Client: This site on a bacterial RidA family protein mixes greasy side chains with exposed backbone. How does a minibinder cover the first while giving the second hydrogen-bond partners?

The target is: MSGIDWPVARLSADLGYPIPDYVPSPNRFLAARKAGNLVFVSSVTPRRSDGSEVSGKILVDVSVDAAKDAAKWCVANSLAALASVVDPTTVVGVVDMLVACNTAQEFGDHSEIADAASLHLEALFGAAGRHTRGAIGCASLVRNVCVVAKIVYEAM

The starting binder is: SQFLREIGDILKAFFLEGLIKRVANARKNSDDPEAVAEAEELLRRMEELLAEFDALVAEGTEESIRRARETLEKIHEVKFALKVKLKEIEEAL

The two are predicted to dock like this:
Amino acid sequence: MSGIDWPVARLSADLGYPIPDYVPSPNRFLAARKAGNLVFVSSVTPRRSDGSEVSGKILVDVSVDAAKDAAKWCVANSLAALASVVDPTTVVGVVDMLVACNTAQEFGDHSEIADAASLHLEALFGAAGRHTRGAIGCASLVRNVCVVAKIVYEAM
Amino acid sequence: SQFLREIGDILKAFFLEGLIKRVANARKNSDDPEAVAEAEELLRRMEELLAEFDALVAEGTEESIRRARETLEKIHEVKFALKVKLKEIEEAL
């Protein structure tokens, strides 16, 4: 019998998103990299279990509630990327997060979108999940996704 | 609520299963049975707290949800203590 499967596959099933083991790709950057106790994870998109992404400009194509849900998917996908480089049971907290929102020019509630991601991180890591943060608007994002998140974790 | 249920599912799928594996490896490889017993007790406590959390979330009353949040705080404490104990055991191998 092969050993116990890594729980990333089960998290994918529970969220309805297949979060595969990271397969090397033509990208010129890593999914994640550990430097000392810090684990830097590349920005992630709100890819869902069926391979779709939540795309569009917030307030134009995507409601605020849908963008908050997309930020939850970014947290899940960030955890999957993290697990490709380190044993996630060695991760104790969150250091920093940048949330970039694909927004209409008049949108000013970036923190509201980022709060959805922060809430999940805090619930998963407790007090050690409290982090420094940036929440910004962008004129565009890759494949027109509505939000991305860039997260740095702390490992023990 | 749906939020707390999702949190519980992630804690079990993403963290608990990996911690179970680390405790099993510690039992297999360590020369310190007292430290292993401590890690096993912390794991048992974490499993109990997660079961309590799930039941409180499923009950769904305002009171049970408030208690679920208190239980979640205890889960975080035990999870951290378990990680510290496992690191100590593993560094001694």

Consultant: It presents its first and third helices to a patch of target helices and loops. Every structure and outcome here is a computer prediction, with no binding measurements behind it.

Client: Take R22N, in the binder's first helix. Is it beneficial, detrimental or neutral?

Consultant: Detrimental, by prediction. Arginine hydrogen-bonds to both the side chain and backbone of target T89. Asparagine keeps only the side-chain bond, probably for lack of reach, and binder F15 and K83 also lose some packing.

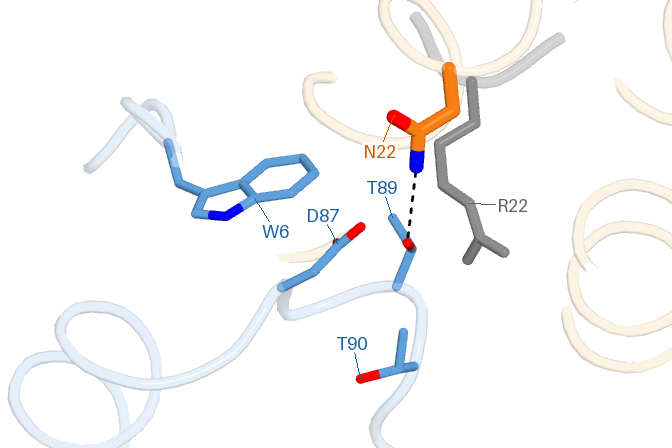
R22N near target D87, T89 and T90, with the old side chain gray, the new one orange and target residues blue. Dashes in these pictures mark polar contacts in a single prediction; the text follows the consensus of the predictions, so the two can differ.

Client: Is the target bound less tightly after F14M/E17K, on the same helix?

Consultant: Yes, far less tightly in the model. F14 rests against target L79, A83 and P88, and methionine gives up A83. Position 17 goes from grazing target P7 to touching G16, while binder I7, L11 and F80 shed contacts. Losing the ring may matter, but either swap could be responsible.

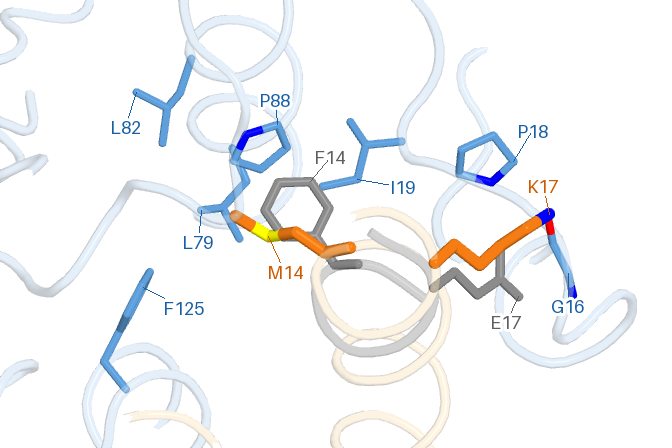
F14M/E17K among target G16, L79, L82 and P88.

Client: Does R69E/L93Q make a stronger binder, a weaker one, or no change?

Consultant: A stronger one, as predicted, and it becomes the best design so far. Neither position 69, in the third helix, nor 93, at the binder's end, steadily touches the target before or after. The contacts don't explain this gain.

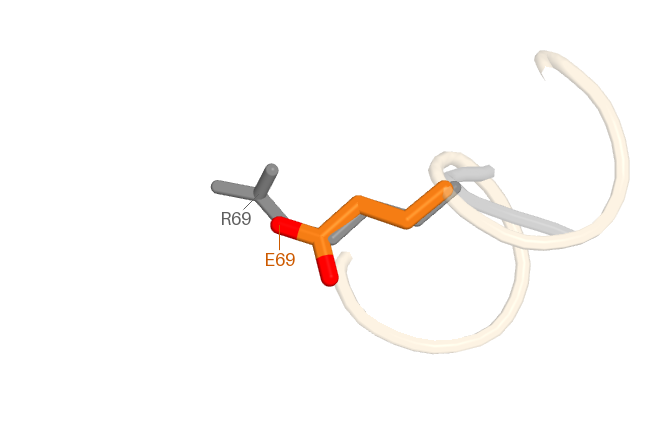
R69E, with no target residue close enough to draw.

Client: With both swaps carried forward, how would you label H76S, in the third helix?

Consultant: Strongly detrimental in the prediction. Histidine hydrogen-bonds to the backbone of target A123 and G126 and lies against L124, F125 and G126. With serine, the complex cannot be placed reliably. It is presumably too small to do both jobs.

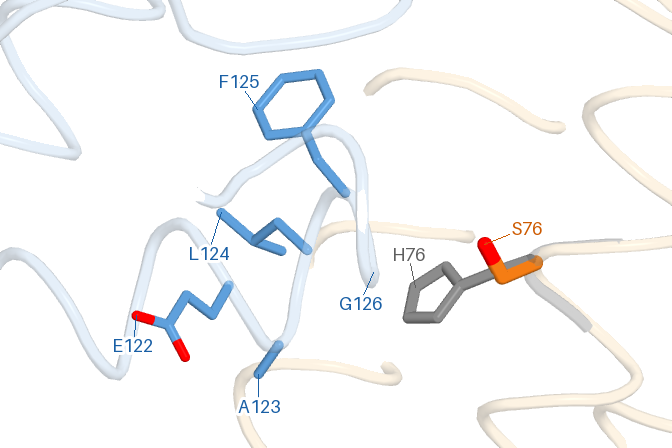
H76S laid onto the earlier design's pose, beside target A123, L124, F125 and G126.

Client: Does F15Y/E17S, in the first helix, loosen the hold?

Consultant: Yes, the computed hold is much looser. Tyrosine keeps phenylalanine's contact with target F125, adds T89 and hydrogen-bonds to the V91 backbone. Position 17 goes from no steady contact to brushing target P7, and binder F80 leaves target M156. An added hydrogen bond is no guarantee of improvement, though neither swap can be blamed alone.

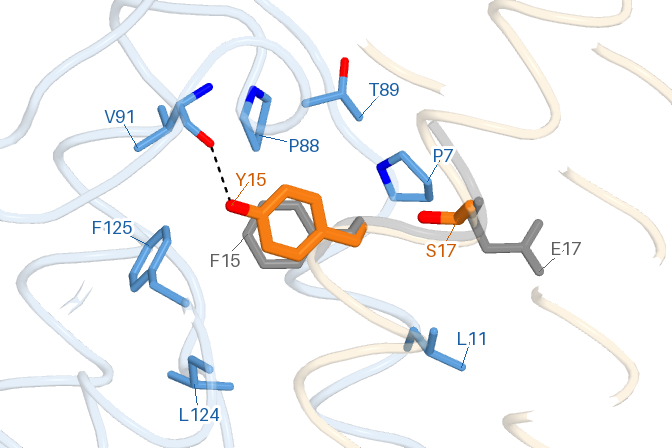
F15Y/E17S near target P7, T89, V91 and F125.

Client: Where does L72E, in the third helix, fall: stronger, weaker or unchanged?

Consultant: Far weaker, by prediction. Leucine sits against target A123, which glutamate hardly reaches, and binder L11 loses target L124. A charge probably fits poorly at the edge of this nonpolar patch.

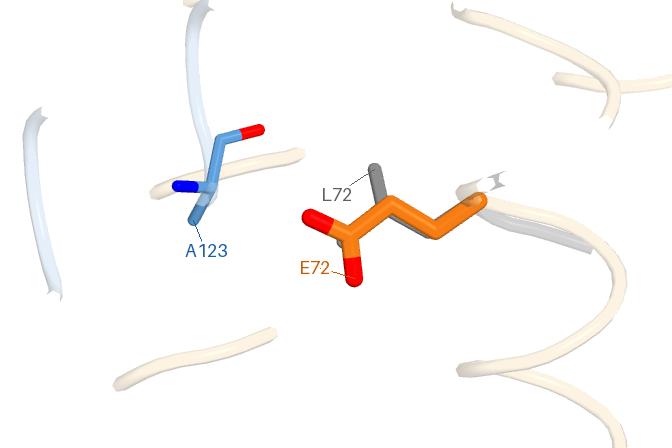
L72E beside target A123.

Client: What is the verdict on E17V/L19V, in the first helix?

Consultant: The model calls it detrimental. V17 gains a contact with the target's L11, and V19 touches target T89 as leucine does, while binder F80 loses target M156. Valine is a poor helix former, so two might strain this helix, but that is conjecture.

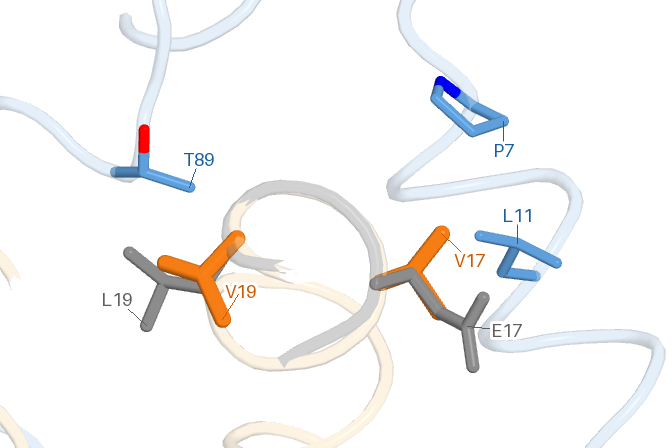
E17V/L19V near target P7, L11 and T89.

Client: Is binding any less tight with F14Q?

Consultant: Yes, it is expected to be far less tight. In the best design so far, the ring nestles against target L79, L82 and P88. Glutamine abandons these and touches W6 instead. This lone swap suggests that the hollow needs a large hydrophobic side chain.

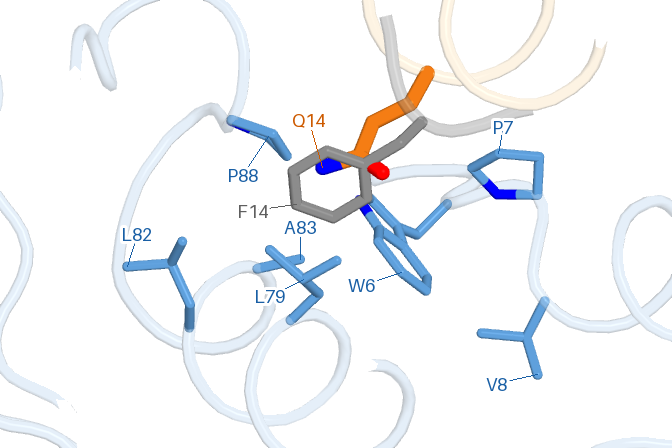
F14Q among target W6, L79, L82 and P88.

Client: How would you sort H76F/F80K, both in the third helix?

Consultant: As a much weaker binder in the prediction, with no trustworthy placement. Phenylalanine cannot make histidine's hydrogen bonds to the target backbone, and lysine puts a charge where F80 covers target V92 and M156. Either could be costly, although both replacements of H76 remove its ability to bond as an imidazole.

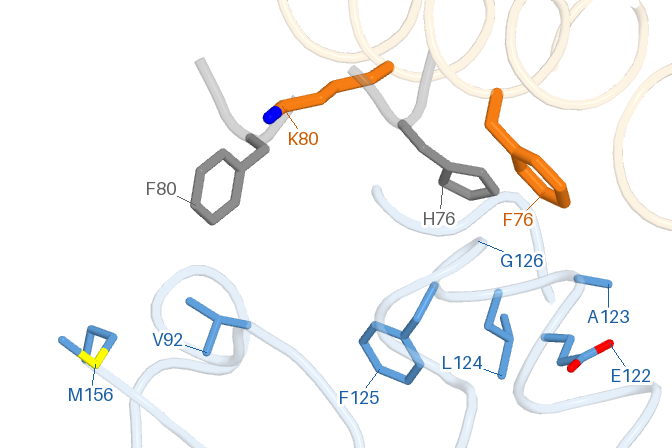
H76F/F80K near target V92, A123, G126 and M156.

Client: Is I7E, in the first helix, helpful, harmful or neutral?

Consultant: Very harmful, as modelled. Isoleucine fits against target H120, A123 and L124, whereas the glutamate variant finds no dependable binding position. Burying a carboxylate there likely costs too much lost hydration.

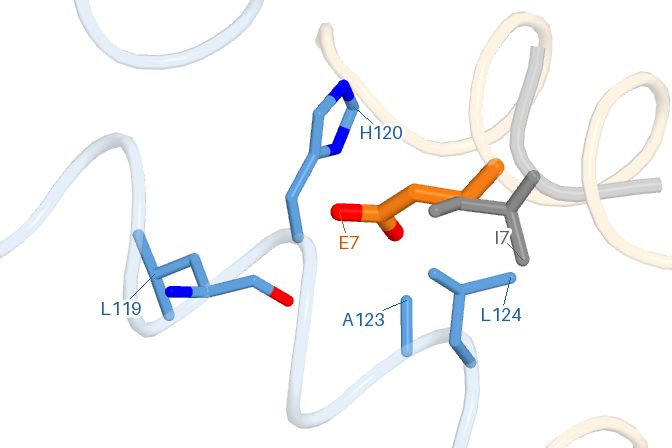
I7E facing target L119, H120, A123 and L124.

Client: Does L19E/R22Q weaken the grip?

Consultant: Yes, the predicted grip is far weaker. E19 still touches target T89, as leucine does. Q22 touches and hydrogen-bonds to T89 but, like asparagine, misses arginine's bond to the backbone. Binder H76 and F80 also lose some packing. That missing bond may contribute, and so may the new charge at 19.

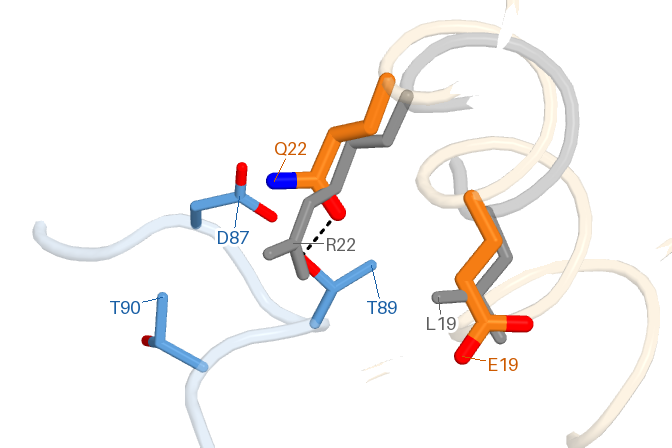
L19E/R22Q beside target D87, T89 and T90.

Client: Stronger, weaker or the same for L11M, in the binder's first helix?

Consultant: Weaker, the model says. Leucine presses against target L124, while methionine only skims A123 and L124. Both are hydrophobic, so leucine's branched shape seems to count.

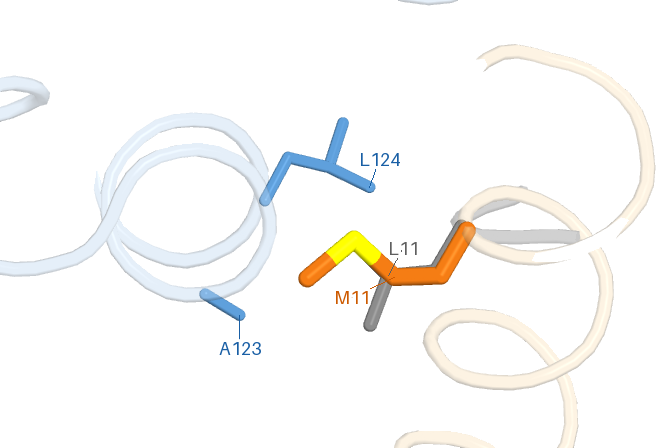
L11M next to target A123 and L124.

Client: Which label suits K83Q, in the third helix?

Consultant: Strongly beneficial, by prediction, making this the best design so far. Lysine lies against target T89 and M156 and hydrogen-bonds to the V91 backbone. Glutamine keeps M156 and bonds to the backbone of both T89 and V91, although binder H76 slips off target L124. An amide can both donate and accept hydrogen bonds, which plausibly suits exposed backbone without burying a charge.

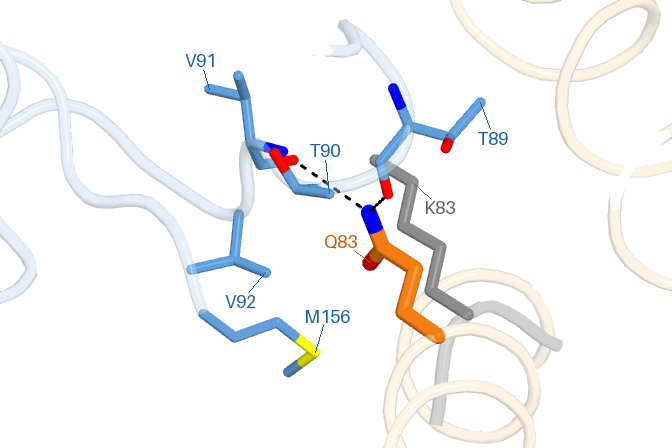
K83Q beside target T89, V91 and M156.

Client: Keeping Q83, is the target held less tightly after F3Q/F15V, in the first helix?

Consultant: Yes, much less tightly in the model, which yields no reliable arrangement. F3 covers target L119, H120 and A123, and F15 covers P88 and F125. Removing both rings probably strips away too much nonpolar surface, but their shares cannot be separated.

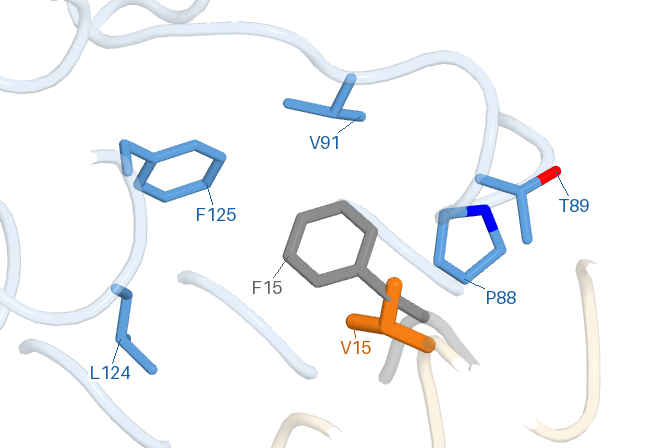
F15V laid onto the earlier design's pose, near target P88, L124 and F125.

Client: Which bin does D9E, on that same helix, belong in?

Consultant: Essentially no predicted change, so D9 stays. Aspartate has no steady partner, while the longer glutamate reaches target L15, and binder Q83 loses target M156. The charge is conserved, and these shifts appear to matter little overall.

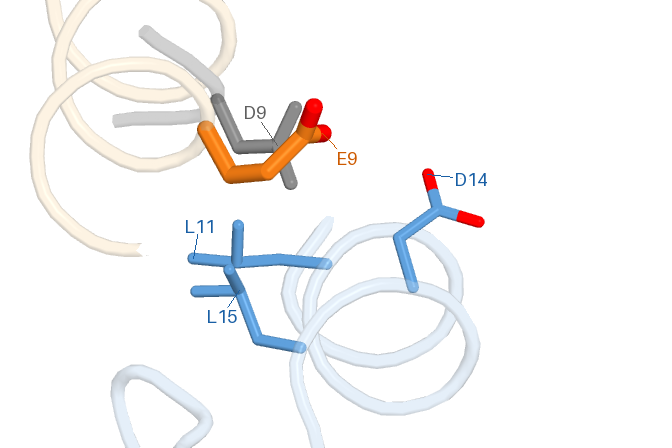
D9E near target L11, D14 and L15.

Client: How do you rate R22L/L72I?

Consultant: Strongly detrimental, as computed. L22 touches target T89 but cannot make arginine's hydrogen bonds. Position 72 only grazes target A123 with either residue, and binder F80 and Q83 lose target M156. Every replacement of R22 forfeits the backbone bond, a plausible shared cause, though I72 may contribute here.

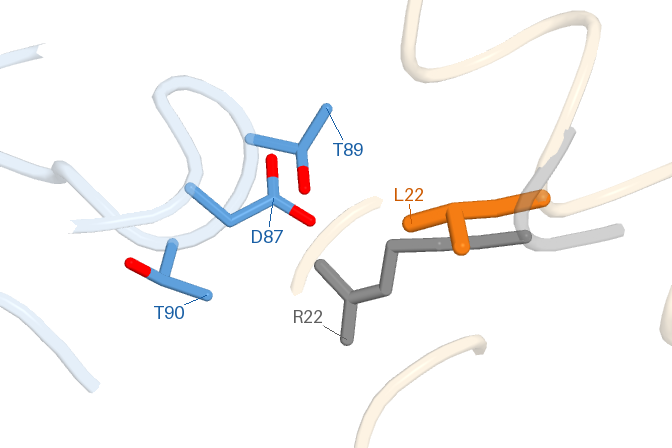
R22L beside target D87, T89 and T90.

Client: Does V84I, in the third helix, leave the target less tightly bound?

Consultant: No, about equally tightly by prediction, so V84 stays. Valine scarcely reaches target M156. Isoleucine settles against it, but binder F80 and Q83 lose it, which looks like an even trade.

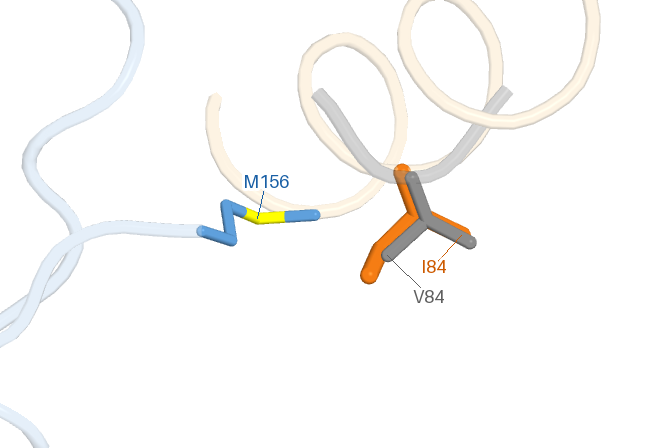
V84I next to target M156.

Client: Which design is best overall?

Consultant: The one carrying R69E/K83Q/L93Q. It is predicted to bind far better than the start, and its interface is modelled with confidence.

Its sequence is: SQFLREIGDILKAFFLEGLIKRVANARKNSDDPEAVAEAEELLRRMEELLAEFDALVAEGTEESIRRAEETLEKIHEVKFALQVKLKEIEEAQ

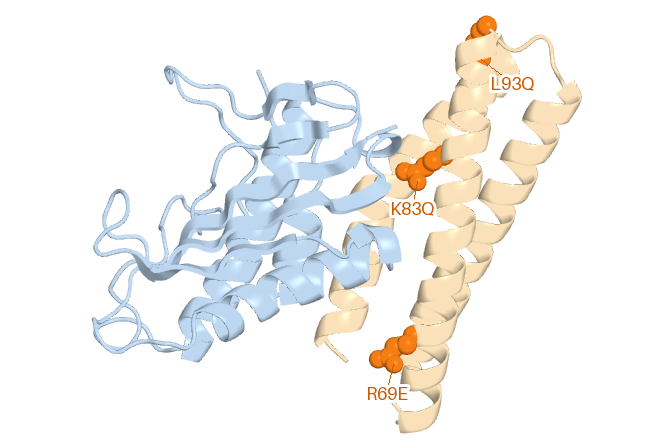
The whole final complex, with the target pale blue, the binder pale orange and the side chains changed by R69E/K83Q/L93Q as orange spheres.

Client: So what does this target want from a binder?

Consultant: The predictions favor a hydrophobic face on the first helix. Binder I7 covers target H120, A123 and L124, binder L11 fits against target L124, and F14 fills the hollow of target W6, L79, L82 and P88. Binder F3, F15 and F80 extend that cover, though they change only in paired swaps, so their individual worth is less certain.

Alongside these, the predictions favor polar side chains that reach the target's backbone: R22 for T89, H76 for A123 and G126, and Q83 for T89 and V91. They argue against glutamate at binder positions 7 and 72, glutamine at 14, methionine at 11, and side chains at 22 or 76 that give up those backbone bonds.